# Nanobody contacts with a dipteran GSK3-beta interaction protein

## The binding site

This site on the GSK3-beta interaction protein from Diptera poses a mixed chemical problem. Hydrophobic side chains lie beside loops rich in small and polar residues, so a binder must cover nonpolar surface while leaving the nearby backbone and hydroxyl groups with hydrogen-bond partners. All structures and binding outcomes described here are computed predictions, and none comes from an assay.

Target sequence: MSSNLPHFDTASDSPEPLLEWQDEAAAIIKDVENHVKHIQISSKLQSSKTEIFLNLTTLEEATFCIRISTEGFQIVGQLYDTIGSNDNTAVTYETPYALLNSVSERYVQSFGNGLTAALEKLISNE

Starting nanobody (VHH): DVQLVESGGGLVQPGGSLRLSCAASESISGINLMAWYRQGPGEQRELVAVIMSGGSANYADSVKGRFTISRDNAKNMVYLLMSNLRPEDTAVYYCNKGGWGPWGQGTQVTVSS

Backbone model:
């Protein structure tokens, strides 16, 4: 997270924080989508100034519902569009990569294979 | 709903070991994530360890190197092997699907000389 400070607008709130969460979620999706089976912003769980929800299917076919907020990345359910835990019992990570490293061995392998292939190209190219 | 029954707790001296068991009422092979939590007196329930259906495990910093989570999908069991126990490990221990669904009654672990 590049900023942990709350916005300082005390008199009016605008939809900009909501748009920022959607943009941030979209960037995360684009960054990891080739290393998972499915990842999308939930169309059923309402986002707010403080949170947005993703539905994830790992390469292992495991499903999760993930809450993104200033607290990080929480696994709030093990099915799409489901909030079963959103308190201190929810498993929480600081980054989407830490979450994926924890829940998906095949994500780690997919990322590592891509890095190895990129390094092999660099070594073989002149 | 899967029902979870914890057992194996007890009174143990500092430095001792215990193995906690969690029996599930139905197959856990399709449950992506299982976890152990604990709740000390007057405290909130906190995550101790998680284990994925494929066997990958992660631990809270306070228990790393001392606790081992495992699961036996064929027996519908989840285990927590606790070693080198400390007084601050005293708590009721719970097995759960990562904070989702019903909680069992837990099993008391007391570490005291």
């Amino acid at each position: 997270m590049s900023s942990n400070l709350p916005h300082f607008d005390t008199a009016s709130d605008s939809p900009e924080p909501l748009l920022e969460w959607q943009d941030e979620a979209a960037a995360i999706i684009k960054d990891v989508e080739n290393h998972v089976k499915h990842i999308q912003i939930s169309s059923k769980l309402q986002s707010s100034k403080t949170e947005i929800f993703l539905n994830l299917t790992t390469l292992e076919e495991a499903t999760f519902c993930i809450r993104i907020s200033t607290e990080g990345f929480q696994i709030v359910g093990q099915l799409y569009d489901t909030i079963g835990s959103n308190d201190n019992t929810a498993v929480t990570y600081e980054t989407p990569y830490a979450l994926l490293n924890s829940v998906s061995e095949r994500y780690v392998q997919s990322f590592g294979n891509g890095l190895t292939a990129a390094l092999e190209k660099l070594i073989s190219n002149e | 709903d899967v029902q979870l029954v914890e057992s194996g707790g007890g009174l143990v001296q500092p430095g001792g070991s215990l193995r906690l068991s969690c029996a599930a009422s139905e197959s856990i092979s399709g449950i992506n994530l299982m976890a152990w939590y604990r709740q000390g007196p007057g405290e909130q329930r906190e995550l101790v360890a998680v284990i994925m259906s494929g066997g990958s495990a992660n631990y809270a910093d306070s228990v790393k190197g001392r606790f081992t989570i495992s699961r036996d999908n064929a027996k519908n069991m989840v285990y927590l092997l606790m070693s080198n126990l400390r007084p601050e490990d005293t708590a009721v221990y719970y097995c759960n699907k990562g904070g989702w669904g019903p909680w069992g009654q837990g099993t008391q672990v007391t570490v005291s000389s």

Numbering runs sequentially along each chain and follows no antibody scheme. In the starting model, CDR1 lies against target Phe64 and Gln78, CDR2 against Val91, Ser102 and Val103, and CDR3 against Gly77, Gln78, Gly84 and Ser85. The framework meets target Asn88, Thr89 and Val91. Each mutant carries one replacement in the nanobody and is compared with the incumbent, the best design so far.

## CDR2 and CDR1 against helix and strand

N58D, in CDR2, improves predicted binding and becomes the incumbent. Like the asparagine, Asp58 rests against target Ser102 and hydrogen-bonds to it, while framework Gln44 loses its bond to target Asn88. A carboxylate may be the stronger acceptor for the serine, but the contacts alone do not explain the gain.

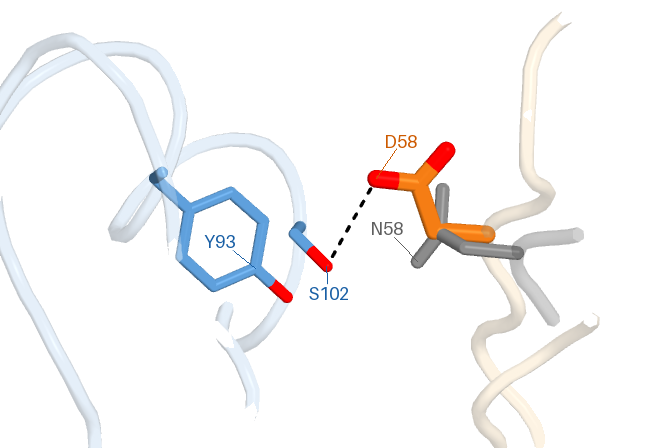
N58D beside target Tyr93 and Ser102, with the old side chain gray, the new one orange and target residues blue. Dashes in these pictures mark polar contacts in a single prediction; the discussion ignores those that don't recur across predictions.

L33R, in CDR1, is predicted to destabilize the complex severely. Leu33 lies against target Phe64 and Val91 and bonds through its backbone to Gln78, whereas the mutant has no reliable placement. A long, charged side chain probably suits this nonpolar patch poorly.

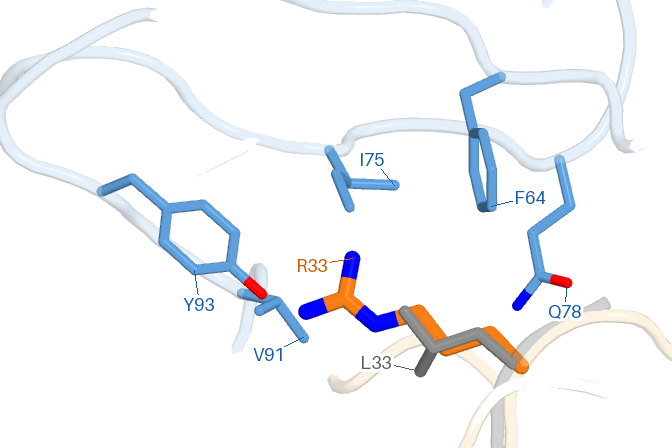
L33R overlaid on the earlier pose, with target Phe64, Gln78 and Val91.

## The CDR3 loop and the CDR2 helix contact

With G99Y, in CDR3, predicted binding is greatly reduced. Gly99 only grazes target Gly84, Ser85, Asn86 and Thr89, and tyrosine yields no dependable model of the complex. Sparse contact need not mean that there is room for a ring.

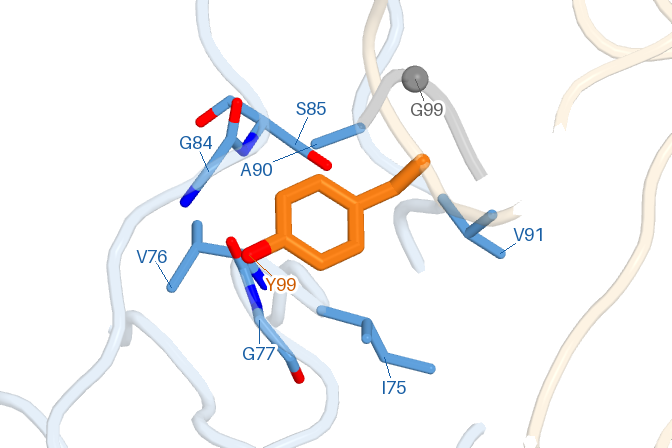
G99Y overlaid on the earlier pose, near target Ile75, Gly84 and Ser85.

The neighboring replacement G98Y is predicted to bind far worse. Gly98 makes a backbone hydrogen bond to target Ser85, but the mutant's position is uncertain. The loop may need glycine's small size or conformational freedom to approach the target.

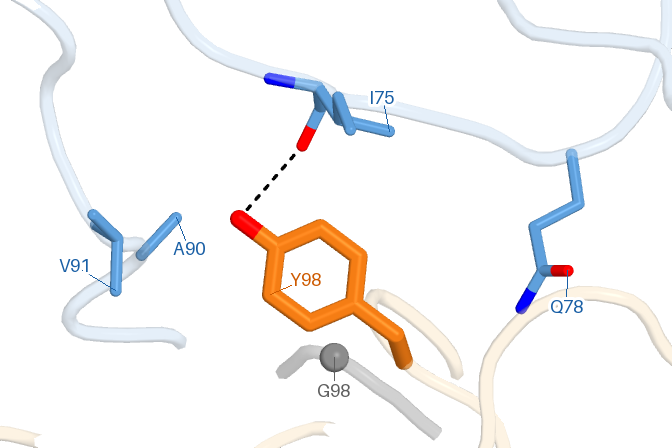
G98Y with target Ile75, Gln78, Ala90 and Val91.

W100Y, also in CDR3, sharply reduces predicted binding. In the incumbent, Trp100 covers target Gln78, Gly84 and Ser85, and with tyrosine no convincing arrangement emerges. The phenol's shape or polar hydroxyl may fit this surface poorly.

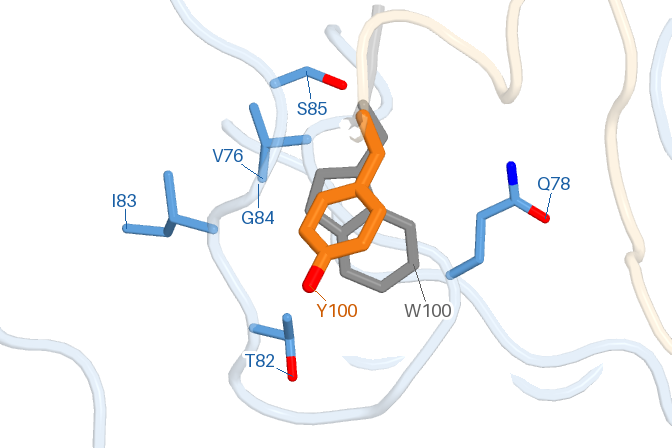
W100Y overlaid on the earlier pose, with target Gln78, Gly84 and Ser85.

In CDR2, D58K is predicted to destabilize the complex strongly. Lys58 still touches target Ser102 but hydrogen-bonds to the Asn101 backbone instead. Binder Leu33 also loses contact with target Val91, and binder Trp100 with target Gln78. The new bond apparently does not compensate for these losses or for the reversed charge.

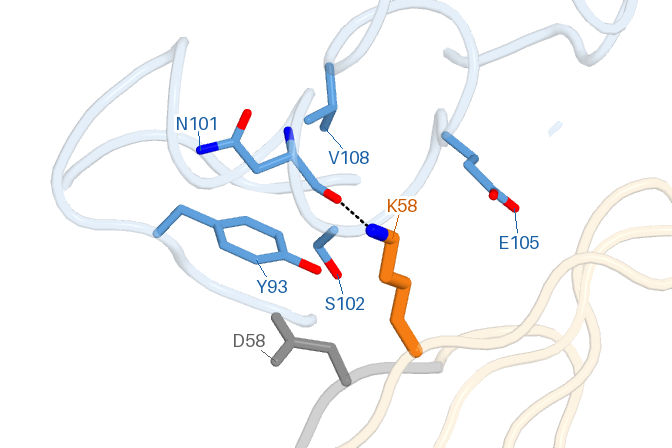
D58K with target Asn101, Ser102 and Glu105.

Predicted binding falls steeply with G98L in CDR3. The mutant cannot be placed with confidence, so the fate of the backbone bond to target Ser85 is unknown. An aliphatic group fares poorly here just as tyrosine does, which suggests a limit set by bulk or backbone geometry.

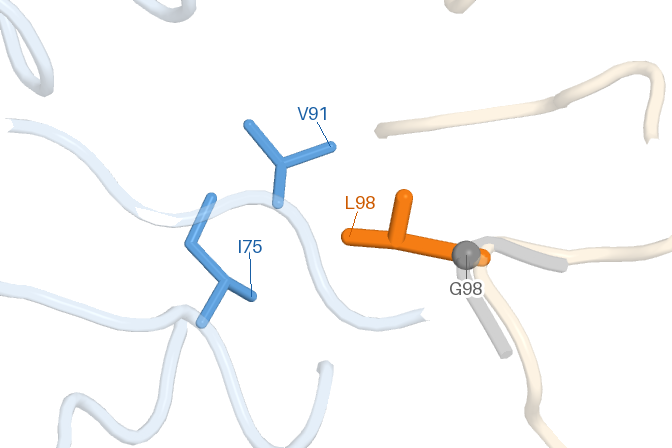
G98L with target Ile75 and Val91.

The G99N mutant is predicted to bind much worse. Glycine's glancing contact with the target loop around Ser85 gives way to an ill-defined complex. Even a modest polar side chain seems hard to accommodate, despite the polar neighbors.

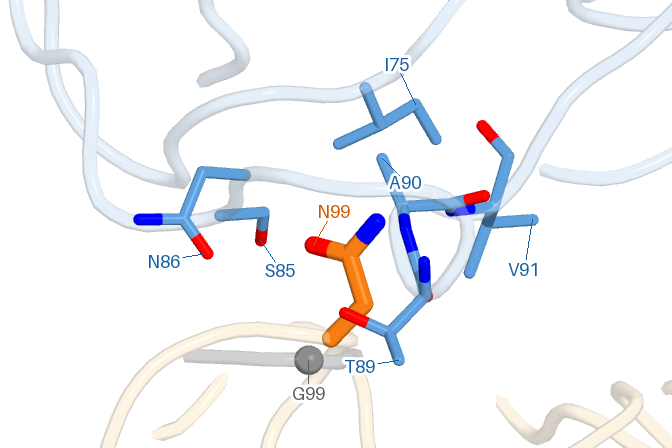
G99N overlaid on the earlier pose, with target Ser85, Asn86 and Thr89.

G99Q greatly reduces predicted binding. Its longer amide could in principle reach the target loop that Gly99 skims, but no trustworthy binding mode results. Together with tyrosine and asparagine, it suggests that CDR3 relies on glycine here.

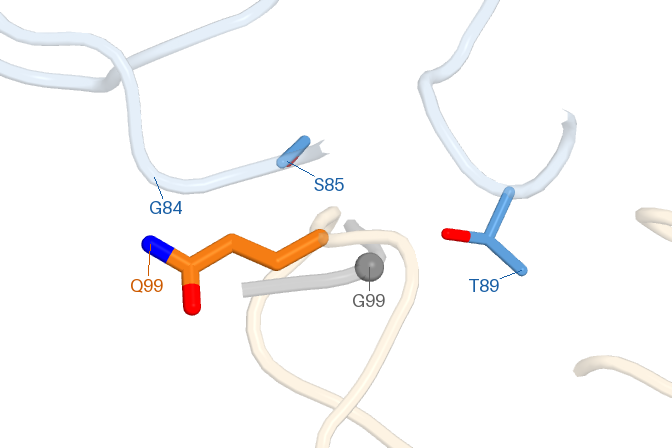
G99Q overlaid on the earlier pose, with target Gly84, Ser85 and Thr89.

For D58Q, in CDR2, predicted binding is much reduced. Gln58 stays against target Ser102 but no longer hydrogen-bonds to it. Asparagine and aspartate both make that bond while glutamine and lysine do not, so a short side chain probably places the polar group best.

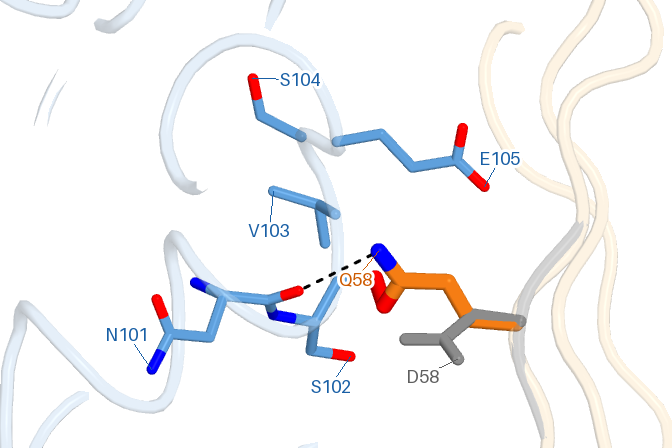
D58Q with the old binder overlaid on the new pose, near target Asn101, Ser102 and Val103.

## CDR1 and CDR3 around target Gln78

N32V, in CDR1, is predicted to destabilize the complex greatly. Asn32 contacts target Ala62 and Phe64, hydrogen-bonds to the Thr63 backbone, and uses its own backbone to bond to Gln78. Valine leaves the docking uncertain, plausibly because its branched hydrocarbon cannot replace the amide's hydrogen bond.

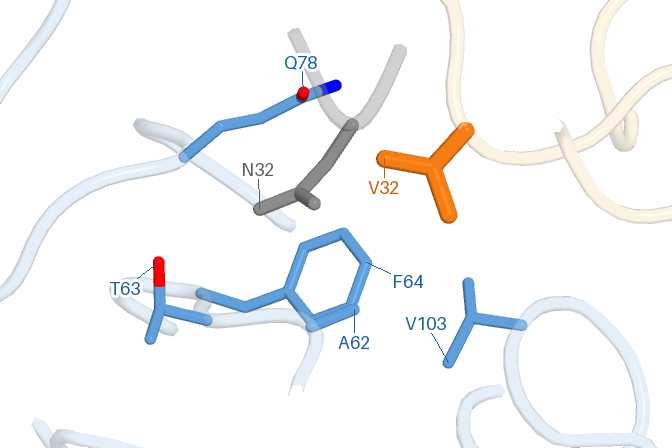
N32V with target Ala62, Thr63, Phe64 and Gln78.

In CDR3, G98F is predicted to bind far worse. Where glycine bonds through its backbone to target Ser85, phenylalanine gives no credible complex. This supports the inference from tyrosine and leucine that the position has little tolerance for bulk.

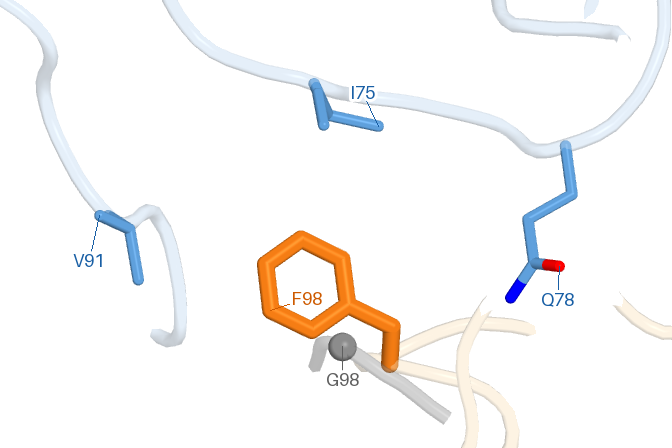
G98F with target Ile75, Gln78 and Val91.

Predicted binding is strongly reduced by L33V in CDR1. Leucine reaches target Phe64 and Val91, whereas the valine mutant has no well-defined orientation. Hydrophobicity alone appears insufficient, and leucine's length or branching pattern may matter.

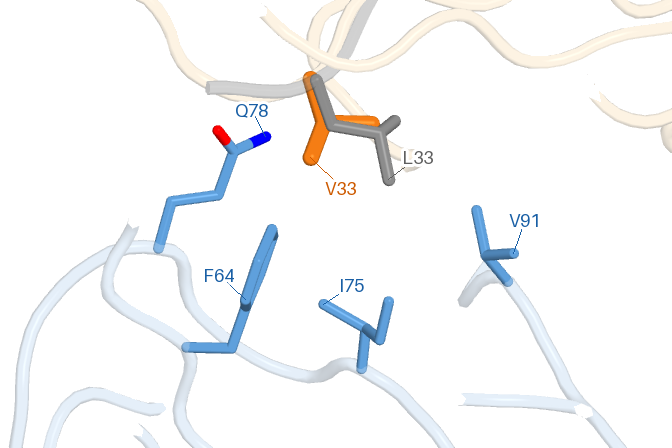
L33V overlaid on the earlier pose, with target Phe64, Gln78 and Val91.

Next door, N32Q is predicted to bind much worse. Gln32 retains the contacts with target Ala62, Phe64 and Gln78 but loses the bond to the Thr63 backbone. Binder Leu33 also leaves target Phe64, and binder Asp58 loses its bond to target Ser102. One extra methylene seems to misplace the amide and disturb the wider interface.

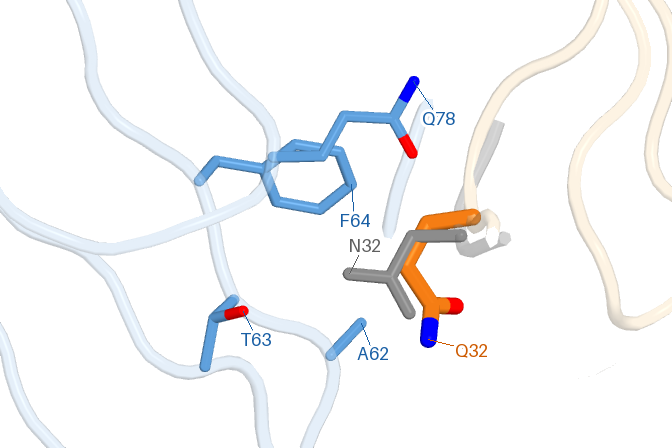
N32Q with target Ala62, Thr63, Phe64 and Gln78.

W100L, in CDR3, is predicted to stabilize the complex and joins N58D in the new incumbent. Leu100 keeps tryptophan's contacts with target Gly84 and Ser85 and exchanges Gln78 for Val76 and Gly77. Binder Met52 gains contact with target Phe64, while binder Leu33 loses target Val91. A compact aliphatic group may settle against the strand more readily than either aromatic side chain.

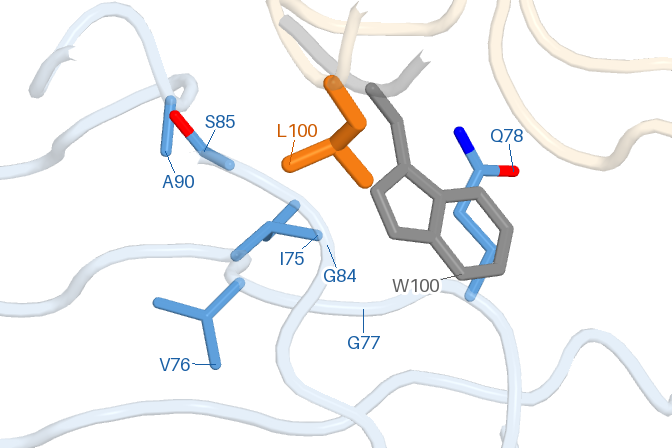
W100L with target Val76, Gly77, Gln78, Gly84 and Ser85.

I31M, in CDR1, greatly reduces predicted binding. Ile31 only brushes target Gln78, whereas Met31 makes no consistent target contact and the nanobody shifts position. So light a contact hardly explains the loss, though isoleucine may help to shape CDR1.

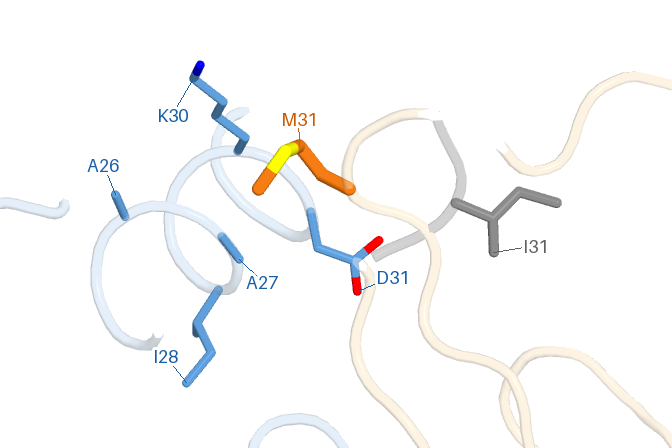
I31M with the old binder overlaid on the new pose, near target Ala27, Lys30 and Asp31.

L33V, now combined with Leu100, is again predicted to destabilize the complex severely. In this incumbent Leu33 touches target Phe64 and keeps its backbone bond to Gln78, and valine once more leaves the placement unresolved. The preference for leucine therefore seems not to depend on contact with target Val91.

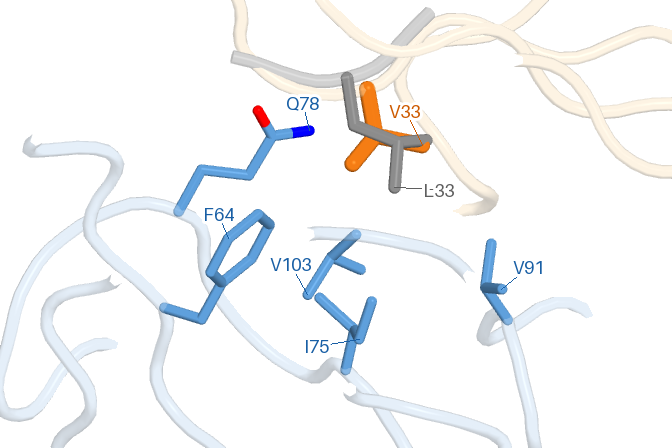
L33V in the Leu100 background, with target Phe64, Gln78 and Val103.

## The interface as a whole

The best design carries N58D and W100L. It is predicted to bind far better than the starting nanobody, although confidence in its modelled interface is only moderate.

Final sequence: DVQLVESGGGLVQPGGSLRLSCAASESISGINLMAWYRQGPGEQRELVAVIMSGGSADYADSVKGRFTISRDNAKNMVYLLMSNLRPEDTAVYYCNKGGLGPWGQGTQVTVSS

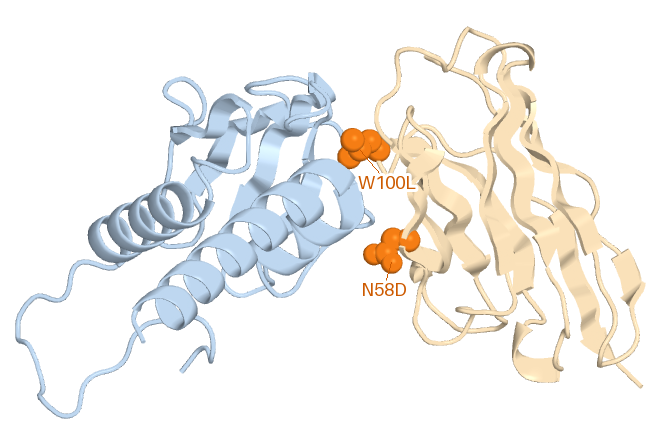
The whole final complex, with the target pale blue, the binder pale orange and the side chains changed by N58D and W100L as orange spheres.

The predictions favor a binder with closely fitted side chains of modest size. In CDR1, they favor Asn32, whose short amide reaches the target Thr63 backbone, and Leu33 against target Phe64. In CDR2, they favor a short hydrogen-bond acceptor at position 58 facing target Ser102, with aspartate the best of those tried. In CDR3, they favor glycine at 98 and 99, followed by an aliphatic Leu100 against target Val76, Gly77, Gly84 and Ser85. In the final model it is Gly99 that supplies backbone bonds, to target Ser85 and Thr89.

Other modelled contacts remain untested by replacement: binder Tyr37 and Trp103 on target Thr89, Leu47 and Val50 on target Val91, and Met52 on target Phe64 and Val103. The predictions disfavor methionine at binder position 31, valine or glutamine at 32, arginine or valine at 33, longer polar side chains at 58, added bulk at either CDR3 glycine, and tyrosine at 100.